# Design review: a minibinder against a TraR/DksA family transcriptional regulator

The binder covered a helical surface on its target, a TraR/DksA family transcriptional regulator. A tryptophan, a methionine and a few aliphatic side chains gave this surface its nonpolar character, while lysines, arginines and acidic residues made up most of the rest.

Target sequence: MKPEELQKFRELLLKEKRRIWKSLMRIKKVEQKIGDSWQEPKDLEDWAQVSFDEFFKLQVANHELQIVREIDEALKRIEQGKYGLCERCGNLIERERLKLLPWTRLCSKCARLIGG

Starting binder, 94 residues: SSELAKKLLEAEMKAVEQLVDSEKYSEILYRLNDYLQKFVKGDLEAAKKLAETMKELAKIEDLSEEVRKMFAELAEEVEEYIKEKEEEEAKKSQ

This is the structural model for those sequences.
């Protein structure tokens, strides 16, 4: 893969990482503003339970953080010179697949074999 | 209590804004997020790790001086909170 292409995919990965973190921070900001009018729980155990109800919504956010980890691994593969190679078969991952799923480790064929 | 949690959330947001573009800081951001979530649940061991993580953040030169100071002060506040809770547990044991 040409250095210019690698830089474009690096920028795409960083853009997606920023988008996910910004979404997570926006959710926390809204919850903080709502909580400002809230009656405070009696102690930390009650506060932890109220925060757990709020963090149930953040269970979805923790799934998104798993995607951020995959983005970081893809960025690491760019630095190692391994980006764009299927980890199962060693063939090049399709460019259109990388444009849609820049953190993917597998070409479409191998991804189907694991899924199917 | 609630005020400490608000300060911690603000500090986390600022660290993400300043560090997200560098993958070399991704692990410390994951740790900060994880320990903060567990601290809010009342996990006192996570609170200790949160304080340690914030002390590391206070030394990261890619963070602004303002944010480094925020983390240094918050680490002390979390440590003070831990001490208060450990003293409460010691009284229950008597």
């Amino acid at each position: 893969m040409k250095p210019e292409e690698l830089q474009k995919f690096r920028e795409l990965l960083l853009k997606e990482k920023r988008r996910i973190w910004k979404s997570l921070m926006r959710i926390k900001k809204v919850e903080q503003k709502i909580g400002d009018s809230w009656q405070e729980p009696k102690d930390l155990e009650d506060w932890a339970q109220v925060s757990f109800d709020e963090f149930f919504k953040l269970q979805v956010a923790n799934h998104e953080l798993q995607i951020v980890r995959e983005i970081d691994e893809a960025l690491k593969r760019i630095e190692q010179g391994k980006y764009g190679l299927c980890e199962r078969c060693g063939n090049l991952i399709e460019r259109e697949r990388l444009k849609l799923l820049p953190w993917t480790r597998l070409c479409s064929k191998c991804a189907r074999l694991i899924g199917g | 209590s609630s005020e400490l949690a608000k300060k911690l959330l603000e500090a986390e947001m600022k660290a993400v804004e300043q560090l997200v573009d560098s993958e070399k800081y991704s692990e410390i951001l994951y740790r900060l997020n994880d320990y903060l979530q567990k601290f809010v649940k009342g996990d006192l061991e996570a609170a200790k790790k949160l304080a340690e993580t914030m002390k590391e953040l206070a030394k990261i030169e890619d963070l602004s001086e303002e944010v480094r100071k925020m983390f240094a002060e918050l680490a002390e506040e979390v440590e003070e909170y831990i001490k208060e809770k450990e003293e409460e547990e010691a009284k229950k044991s008597q």

All structures here were predicted, and every outcome was computed from the modelled interfaces rather than measured.

In the starting model, the binder used its first two helices and the loop between them. Its Val16, Val20, Leu29 and Tyr30 gathered around the target's Trp21. Helix 1 ran along the target from Trp21 to Asp36, while helix 2 also reached the target's Val68, Arg69 and Asp72. Each design below was made from the best one so far, the incumbent, and compared with it.

## V40R

As a result of V40R, predicted affinity increased. Val40, in the binder's helix 2, had made no lasting contact, whereas the longer arginine just reached the target's Glu31 and Gln32. The binder's Leu9 also gained packing against the target's Lys29. A positive charge near the glutamate may have helped, though such light contact left the cause uncertain. This design became the incumbent.

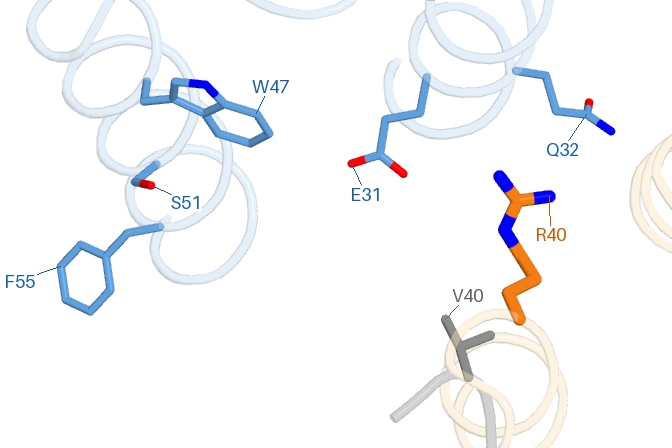
V40R, with the old side chain in gray, the new one in orange, and the target's Glu31, Gln32, Trp47, Ser51 and Phe55 in blue. Only one of the repeated predictions is pictured each time, with dashes for its possible hydrogen bonds; the text follows the consensus of the predictions, so the two can differ.

## S2A

Once S2A was in place, the binder was predicted to hold the target about as before. Ser2, at the start of binder helix 1, had formed a hydrogen bond with the target's Asp36. Alanine, lacking the hydroxyl, lost that contact, which suggested that the bond contributed little. The incumbent stayed.

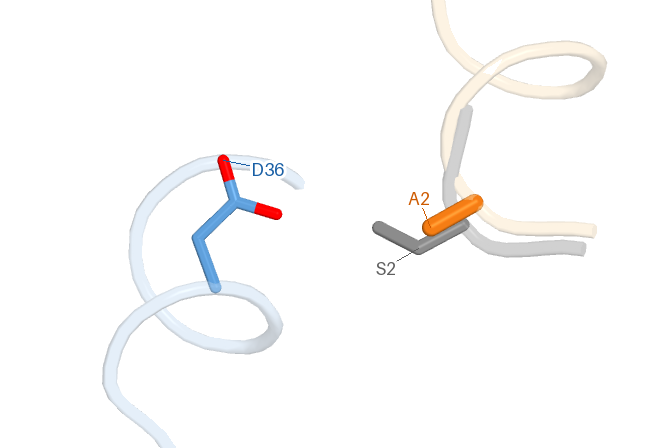
S2A beside the target's Asp36.

## S2M, E12R and D21N

Taken together, S2M, E12R and D21N seemed to hurt predicted binding badly. In the incumbent, binder Ser2 had bonded to target Asp36, binder Glu12 had lain against target Met25 and formed a salt bridge with Lys28, and Asp21 in the binder's loop had paired with target Arg18.

The variant could not be placed reliably, so its contacts were unknown. Removing acidic partners from a basic stretch of the target, while adding a positive charge, was a plausible cause, but no single change could be blamed. None was kept.

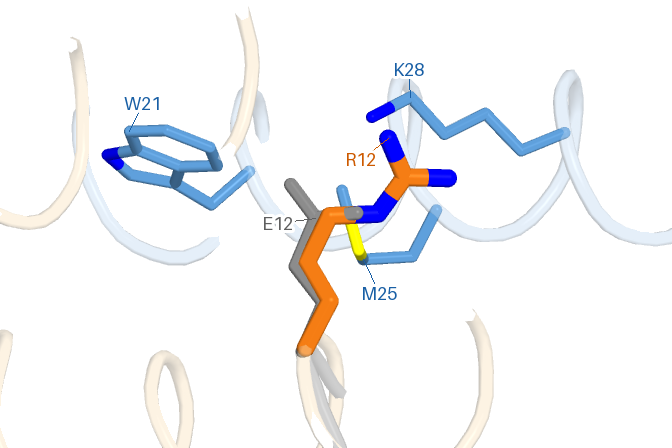
E12R laid onto the incumbent's pose, with the target's Trp21, Met25 and Lys28.

## L9V and R40P

With L9V and R40P, computed affinity held about level. In binder helix 1, Leu9 had rested against the target's Lys28, Lys29 and Gln32. The shorter valine let go of Lys29, which the binder's Met13 picked up. Proline gave up the light contact of binder Arg40 with target Glu31 and Gln32.

Proline usually strains a helix, so this tolerance was notable. Either the arginine's contacts mattered little at this stage or the two changes offset each other. The incumbent was retained.

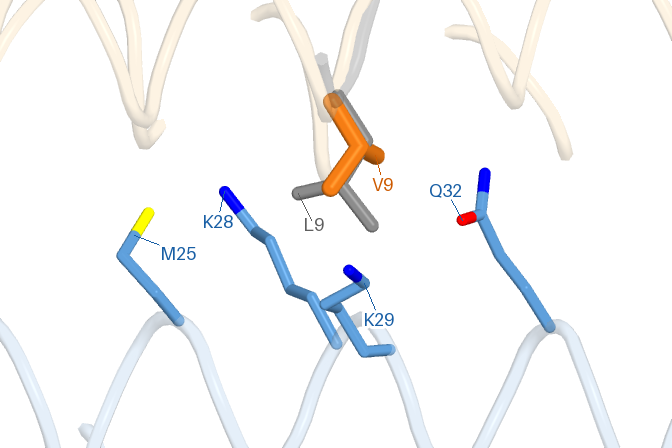
L9V among the target's Met25, Lys28, Lys29 and Gln32.

## L29N

Once L29N was introduced, the binder was predicted to bind far more loosely. Leu29, in binder helix 2, had packed against the target's Trp21, and with asparagine there the model found no dependable binding position. A small polar amide is a poor substitute for leucine against an indole ring, so the change probably disrupted the nonpolar cluster around the tryptophan. Leucine stayed.

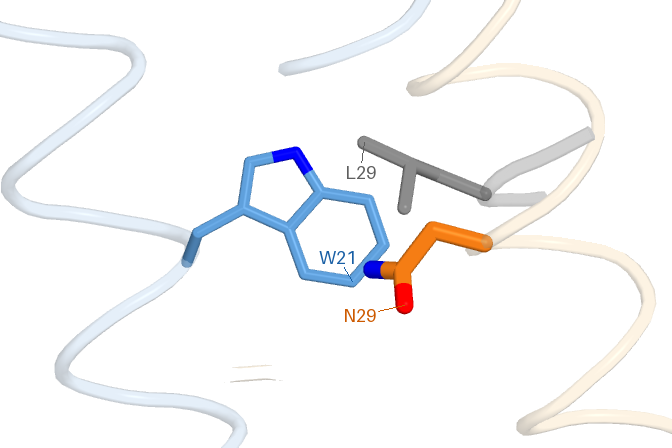
L29N superimposed on the incumbent's pose, next to the target's Trp21.

## N33S

N33S appeared to hurt modelled binding. Asn33, in binder helix 2, had touched the target's Trp21 and formed a hydrogen bond with its Lys28. Serine did both as well, and the binder's Arg40 even gained a salt bridge to target Glu31. The contacts therefore did not explain the loss. The incumbent kept its asparagine.

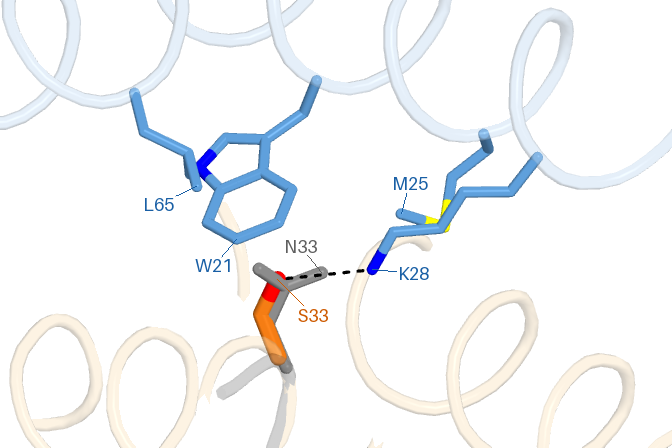
N33S with the target's Trp21, Met25, Lys28 and Leu65.

## L9E

As a result of L9E, predicted affinity fell sharply. Where the binder's leucine had spanned target Lys28, Lys29 and Gln32, glutamate kept only Lys29, packing against it and hydrogen bonding to its backbone. Binder Asn33 also lost its bond to target Lys28.

New contacts, from binder Arg40 to target Glu31 and from binder Lys41 to target Glu54, did not compensate. Although the nearby lysines might seem to invite an acid, their long hydrocarbon stems apparently favored a nonpolar partner here. The change was dropped.

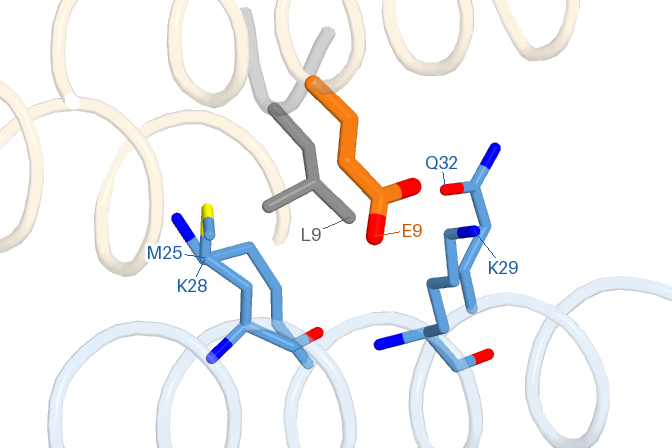
L9E facing the target's Met25, Lys28, Lys29 and Gln32.

## L29W and R40Q

Once L29W and R40Q were made, the expected grip on the target was much weaker. Binder Leu29 had sat against target Trp21, and binder Arg40 had grazed target Glu31 and Gln32, but the variant gave no trustworthy arrangement to compare. Tryptophan may have been too bulky for the leucine's space. Alongside L29N, this hinted that both size and polarity mattered there, although R40Q could have contributed. Neither change was carried forward.

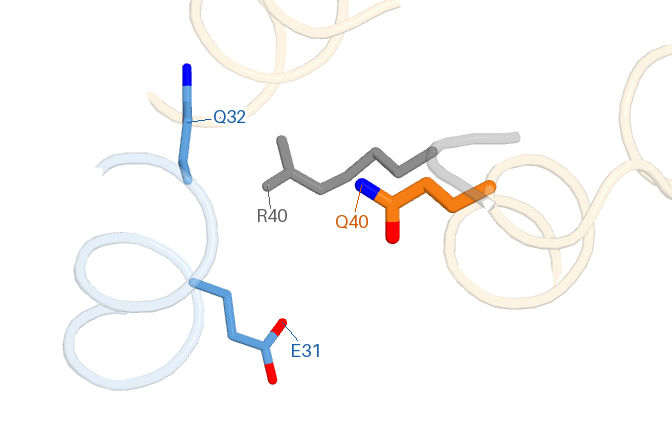
R40Q near the target's Glu31 and Gln32.

## L9I and Q37N

The pair L9I and Q37N seemed to help predicted binding. Binder Ile9 kept the leucine's packing against target Lys28 and Gln32, though not Lys29. In binder helix 2, Gln37 had lacked a steady partner, whereas the shorter Asn37 formed a hydrogen bond with target Lys28.

The binder's Arg40 also engaged more fully, lying against the target's Lys28, forming a salt bridge with its Glu31 and hydrogen bonding to its Gln32. This richer polar network may have accounted for the gain, but neither change was tested alone. The design became the incumbent.

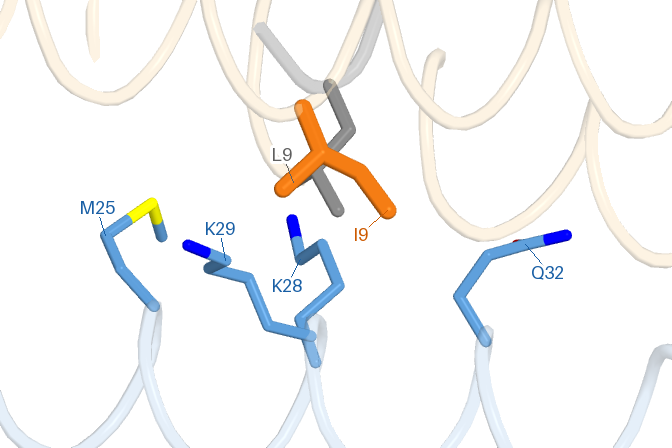
L9I alongside the target's Met25, Lys28, Lys29 and Gln32.

## I9L, E12I and R40V

As a result of I9L, E12I and R40V, computed affinity dropped steeply. Binder positions 9 and 40 returned to their starting residues, removing the arginine that had reached target Lys28, Glu31 and Gln32. Isoleucine at binder position 12 could not replace the glutamate's salt bridge to target Lys28.

No reliable complex emerged. Since leucine had been tolerated at position 9, the loss of charge pairing was the likelier cause. The incumbent stood.

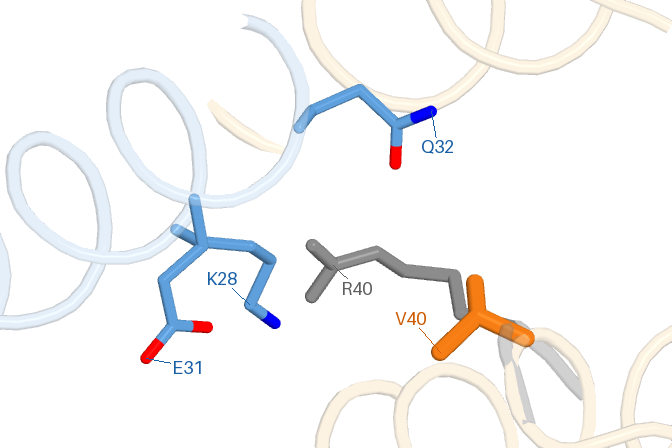
R40V laid onto the incumbent's pose, with the target's Lys28, Glu31 and Gln32.

## E27F and N37L

Once E27F and N37L were in place, the modelled binder held the target far more loosely. In binder helix 2, Glu27 had formed a salt bridge with target Arg69, and Asn37 had bonded to target Lys28. Neither nonpolar replacement found a lasting contact, and binder Arg40 lost its hold on target Lys28 and Gln32. The design apparently surrendered polar interactions without gaining any packing in return, and it was set aside.

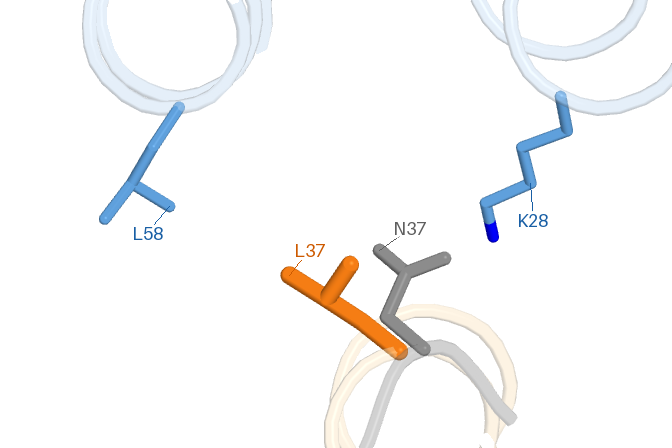
N37L with the target's Lys28 and Leu58.

## I9F, E23K and Y30M

In combination, I9F, E23K and Y30M looked very damaging to predicted binding. Binder Ile9 had packed against target Lys28 and Gln32. In helix 2, binder Glu23 had lain on target Leu75, near the like charge of Glu79, while binder Tyr30 had covered the target's Trp21, Val68 and Arg69 and hydrogen bonded to its Asp72.

The variant's placement was too uncertain to read. Lysine might have eased the charge repulsion, but losing the tyrosine's ring and hydroxyl, or crowding position 9, could have outweighed that. All three changes were discarded.

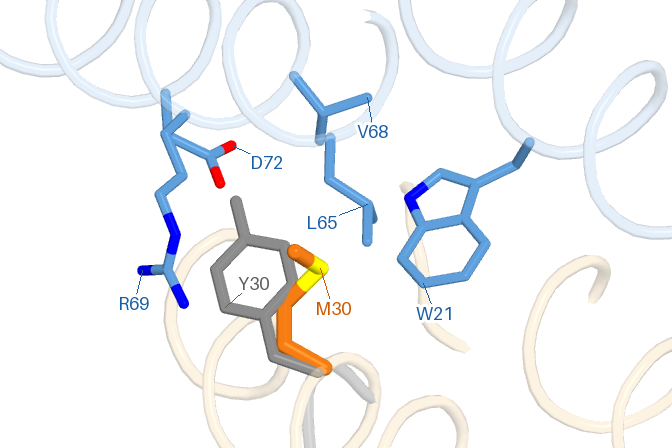
Y30M superimposed on the incumbent's pose, with the target's Trp21, Leu65, Val68, Arg69 and Asp72.

## E10D, M13A and L36V

As a result of E10D, M13A and L36V, predicted affinity rose. All three shortened a side chain. In binder helix 1, Asp10 brushed target Lys29 where glutamate had made no steady contact, and Ala13 still met target Met25 as methionine had. In binder helix 2, Val36 skimmed target Lys28 much as leucine had.

Binder Ile9 gained packing against target Lys29, while binder Arg40 lost its packing against target Lys28. Smaller side chains may have let the helices settle more comfortably on the target, but the contacts gave no clear explanation. The three changes went forward together as the new incumbent.

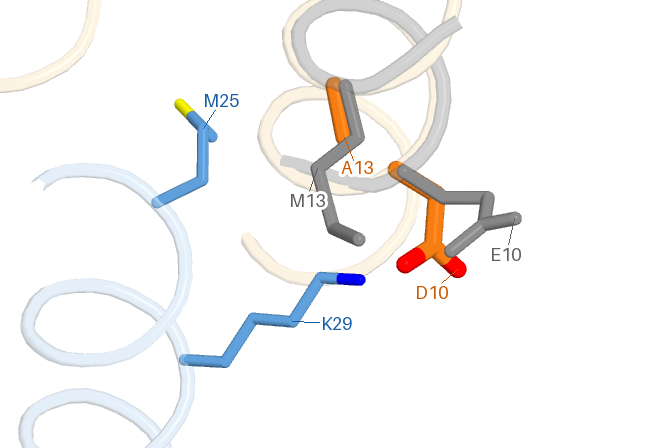
M13A and E10D beside the target's Met25 and Lys29.

## K41A and M70Q

Once K41A and M70Q were introduced, the binder was expected to bind much as before. Neither position 41 in binder helix 2 nor position 70 in helix 4 engaged the target steadily, before or after, which fitted the neutral result. The incumbent was unchanged.

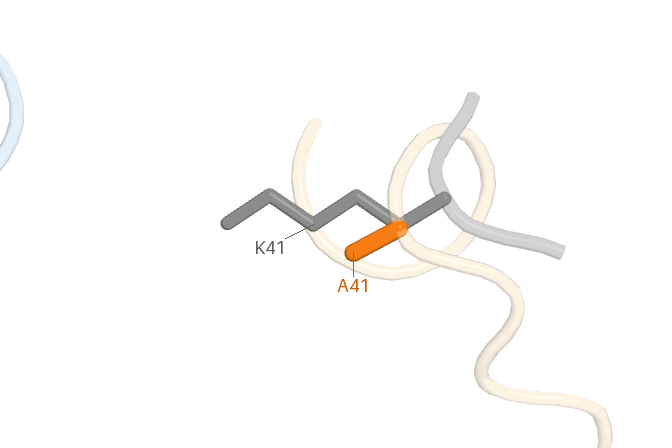
K41A, with no target residue close enough to be drawn.

## E87A

E87A seemed neutral for predicted binding. Glu87 lay in binder helix 4 without a regular partner on the target, and alanine found none either. The charge there appeared dispensable, but the change was not kept.

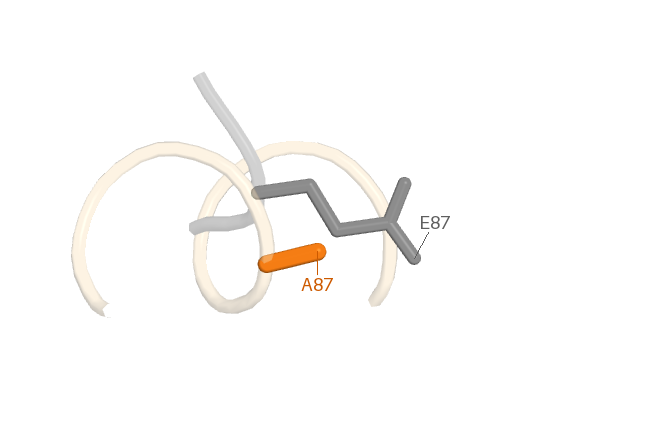
E87A, with no target residue near enough to show.

## S22N and E87A

With S22N and E87A together, modelled affinity stayed about the same. Ser22, in the binder's loop, had only grazed the target's Lys17, and asparagine lost that touch at no evident cost. Binder position 87 again stayed out of the interface. The incumbent remained.

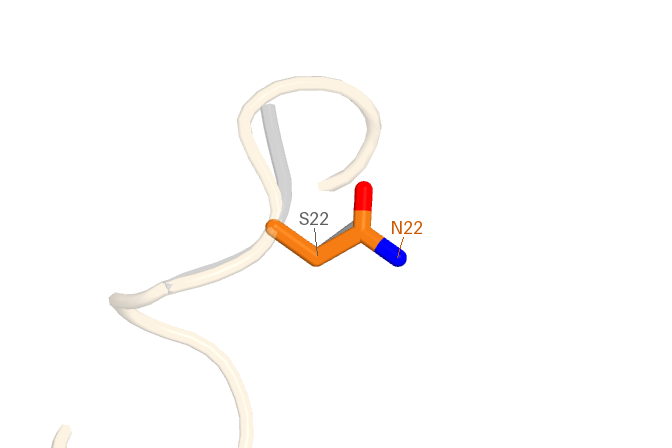
S22N, with no target residue within drawing distance.

## I60V

Once I60V was made, predicted binding was essentially as before. Ile60 sat in a binder loop with no sustained target contact, and the same was true of valine, one carbon smaller. The change was not carried forward.

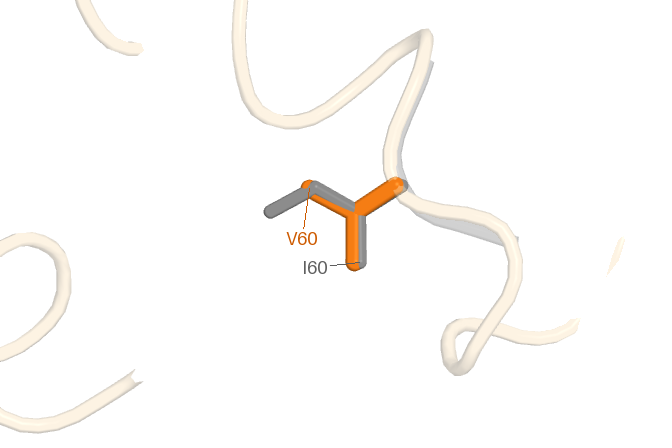
I60V, with no target residue close enough to appear.

## V20I, E23Q and Y30K

Together, V20I, E23Q and Y30K appeared to weaken computed binding severely. In the binder's loop, Ile20 kept the valine's packing against target Lys17, Arg18 and Trp21 but lost the backbone hydrogen bond to Lys17. Binder Gln23 stayed on target Leu75 and removed the like charge near Glu79.

Binder Lys30 scarcely reached target Trp21, giving up the tyrosine's contacts with Val68, Arg69 and Asp72. This was the most visible loss and a likely cause, although Tyr30 was never changed alone. The incumbent was kept.

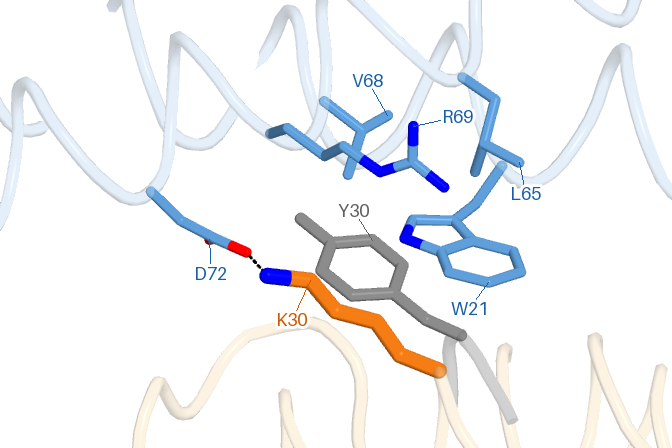
Y30K with the target's Trp21, Leu65, Val68, Arg69 and Asp72.

## The resulting design

The best design overall carried V40R, L9I, Q37N, E10D, M13A and L36V. Its predicted binding was far better than that of the starting binder, and its interface was modelled with confidence.

Final sequence: SSELAKKLIDAEAKAVEQLVDSEKYSEILYRLNDYVNKFRKGDLEAAKKLAETMKELAKIEDLSEEVRKMFAELAEEVEEYIKEKEEEEAKKSQ

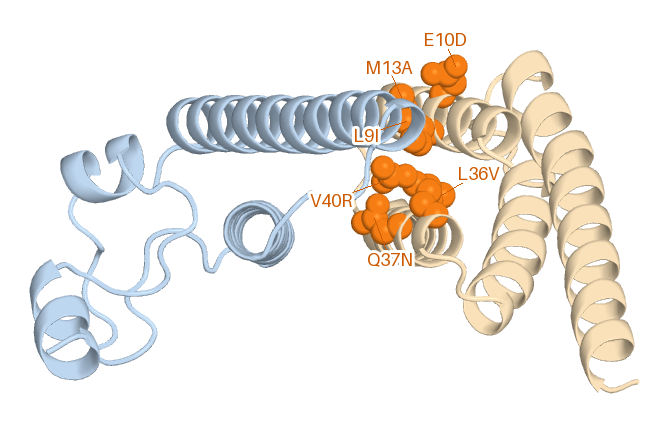
The whole final complex, with the target in pale blue, the binder in pale orange and the side chains that differ from the start as orange spheres.

## What this target wanted from a binder

The predictions favored a nonpolar cluster around the target's Trp21, supplied by binder Val16, Val20, Leu29 and Tyr30. The evidence was most direct for Leu29, where asparagine alone was very costly. Tyr30 also reached target Asp72, and both designs that replaced it, among other changes, fared far worse. At binder position 9, the models accepted leucine, isoleucine or valine against the target's lysine stems and strongly disfavored glutamate.

Around that cluster, the predictions favored complementary polar groups. The target's Lys28 was met by binder Glu12, Asn33 and Asn37, and serine was a poorer choice at position 33. Binder Asp21 paired with target Arg18, and binder Arg40 with target Glu31 and Gln32, although an earlier design had tolerated losing that arginine. The smaller residues at binder positions 10, 13 and 36 were supported only as a set.

The changes to avoid, judging mostly from combined designs, were large aromatics at binder positions 9 and 29, and nonpolar or positive replacements for the residues that paired with the target's basic side chains. S2A, S22N and the changes at binder positions 41, 60, 70 and 87 made little difference to predicted binding.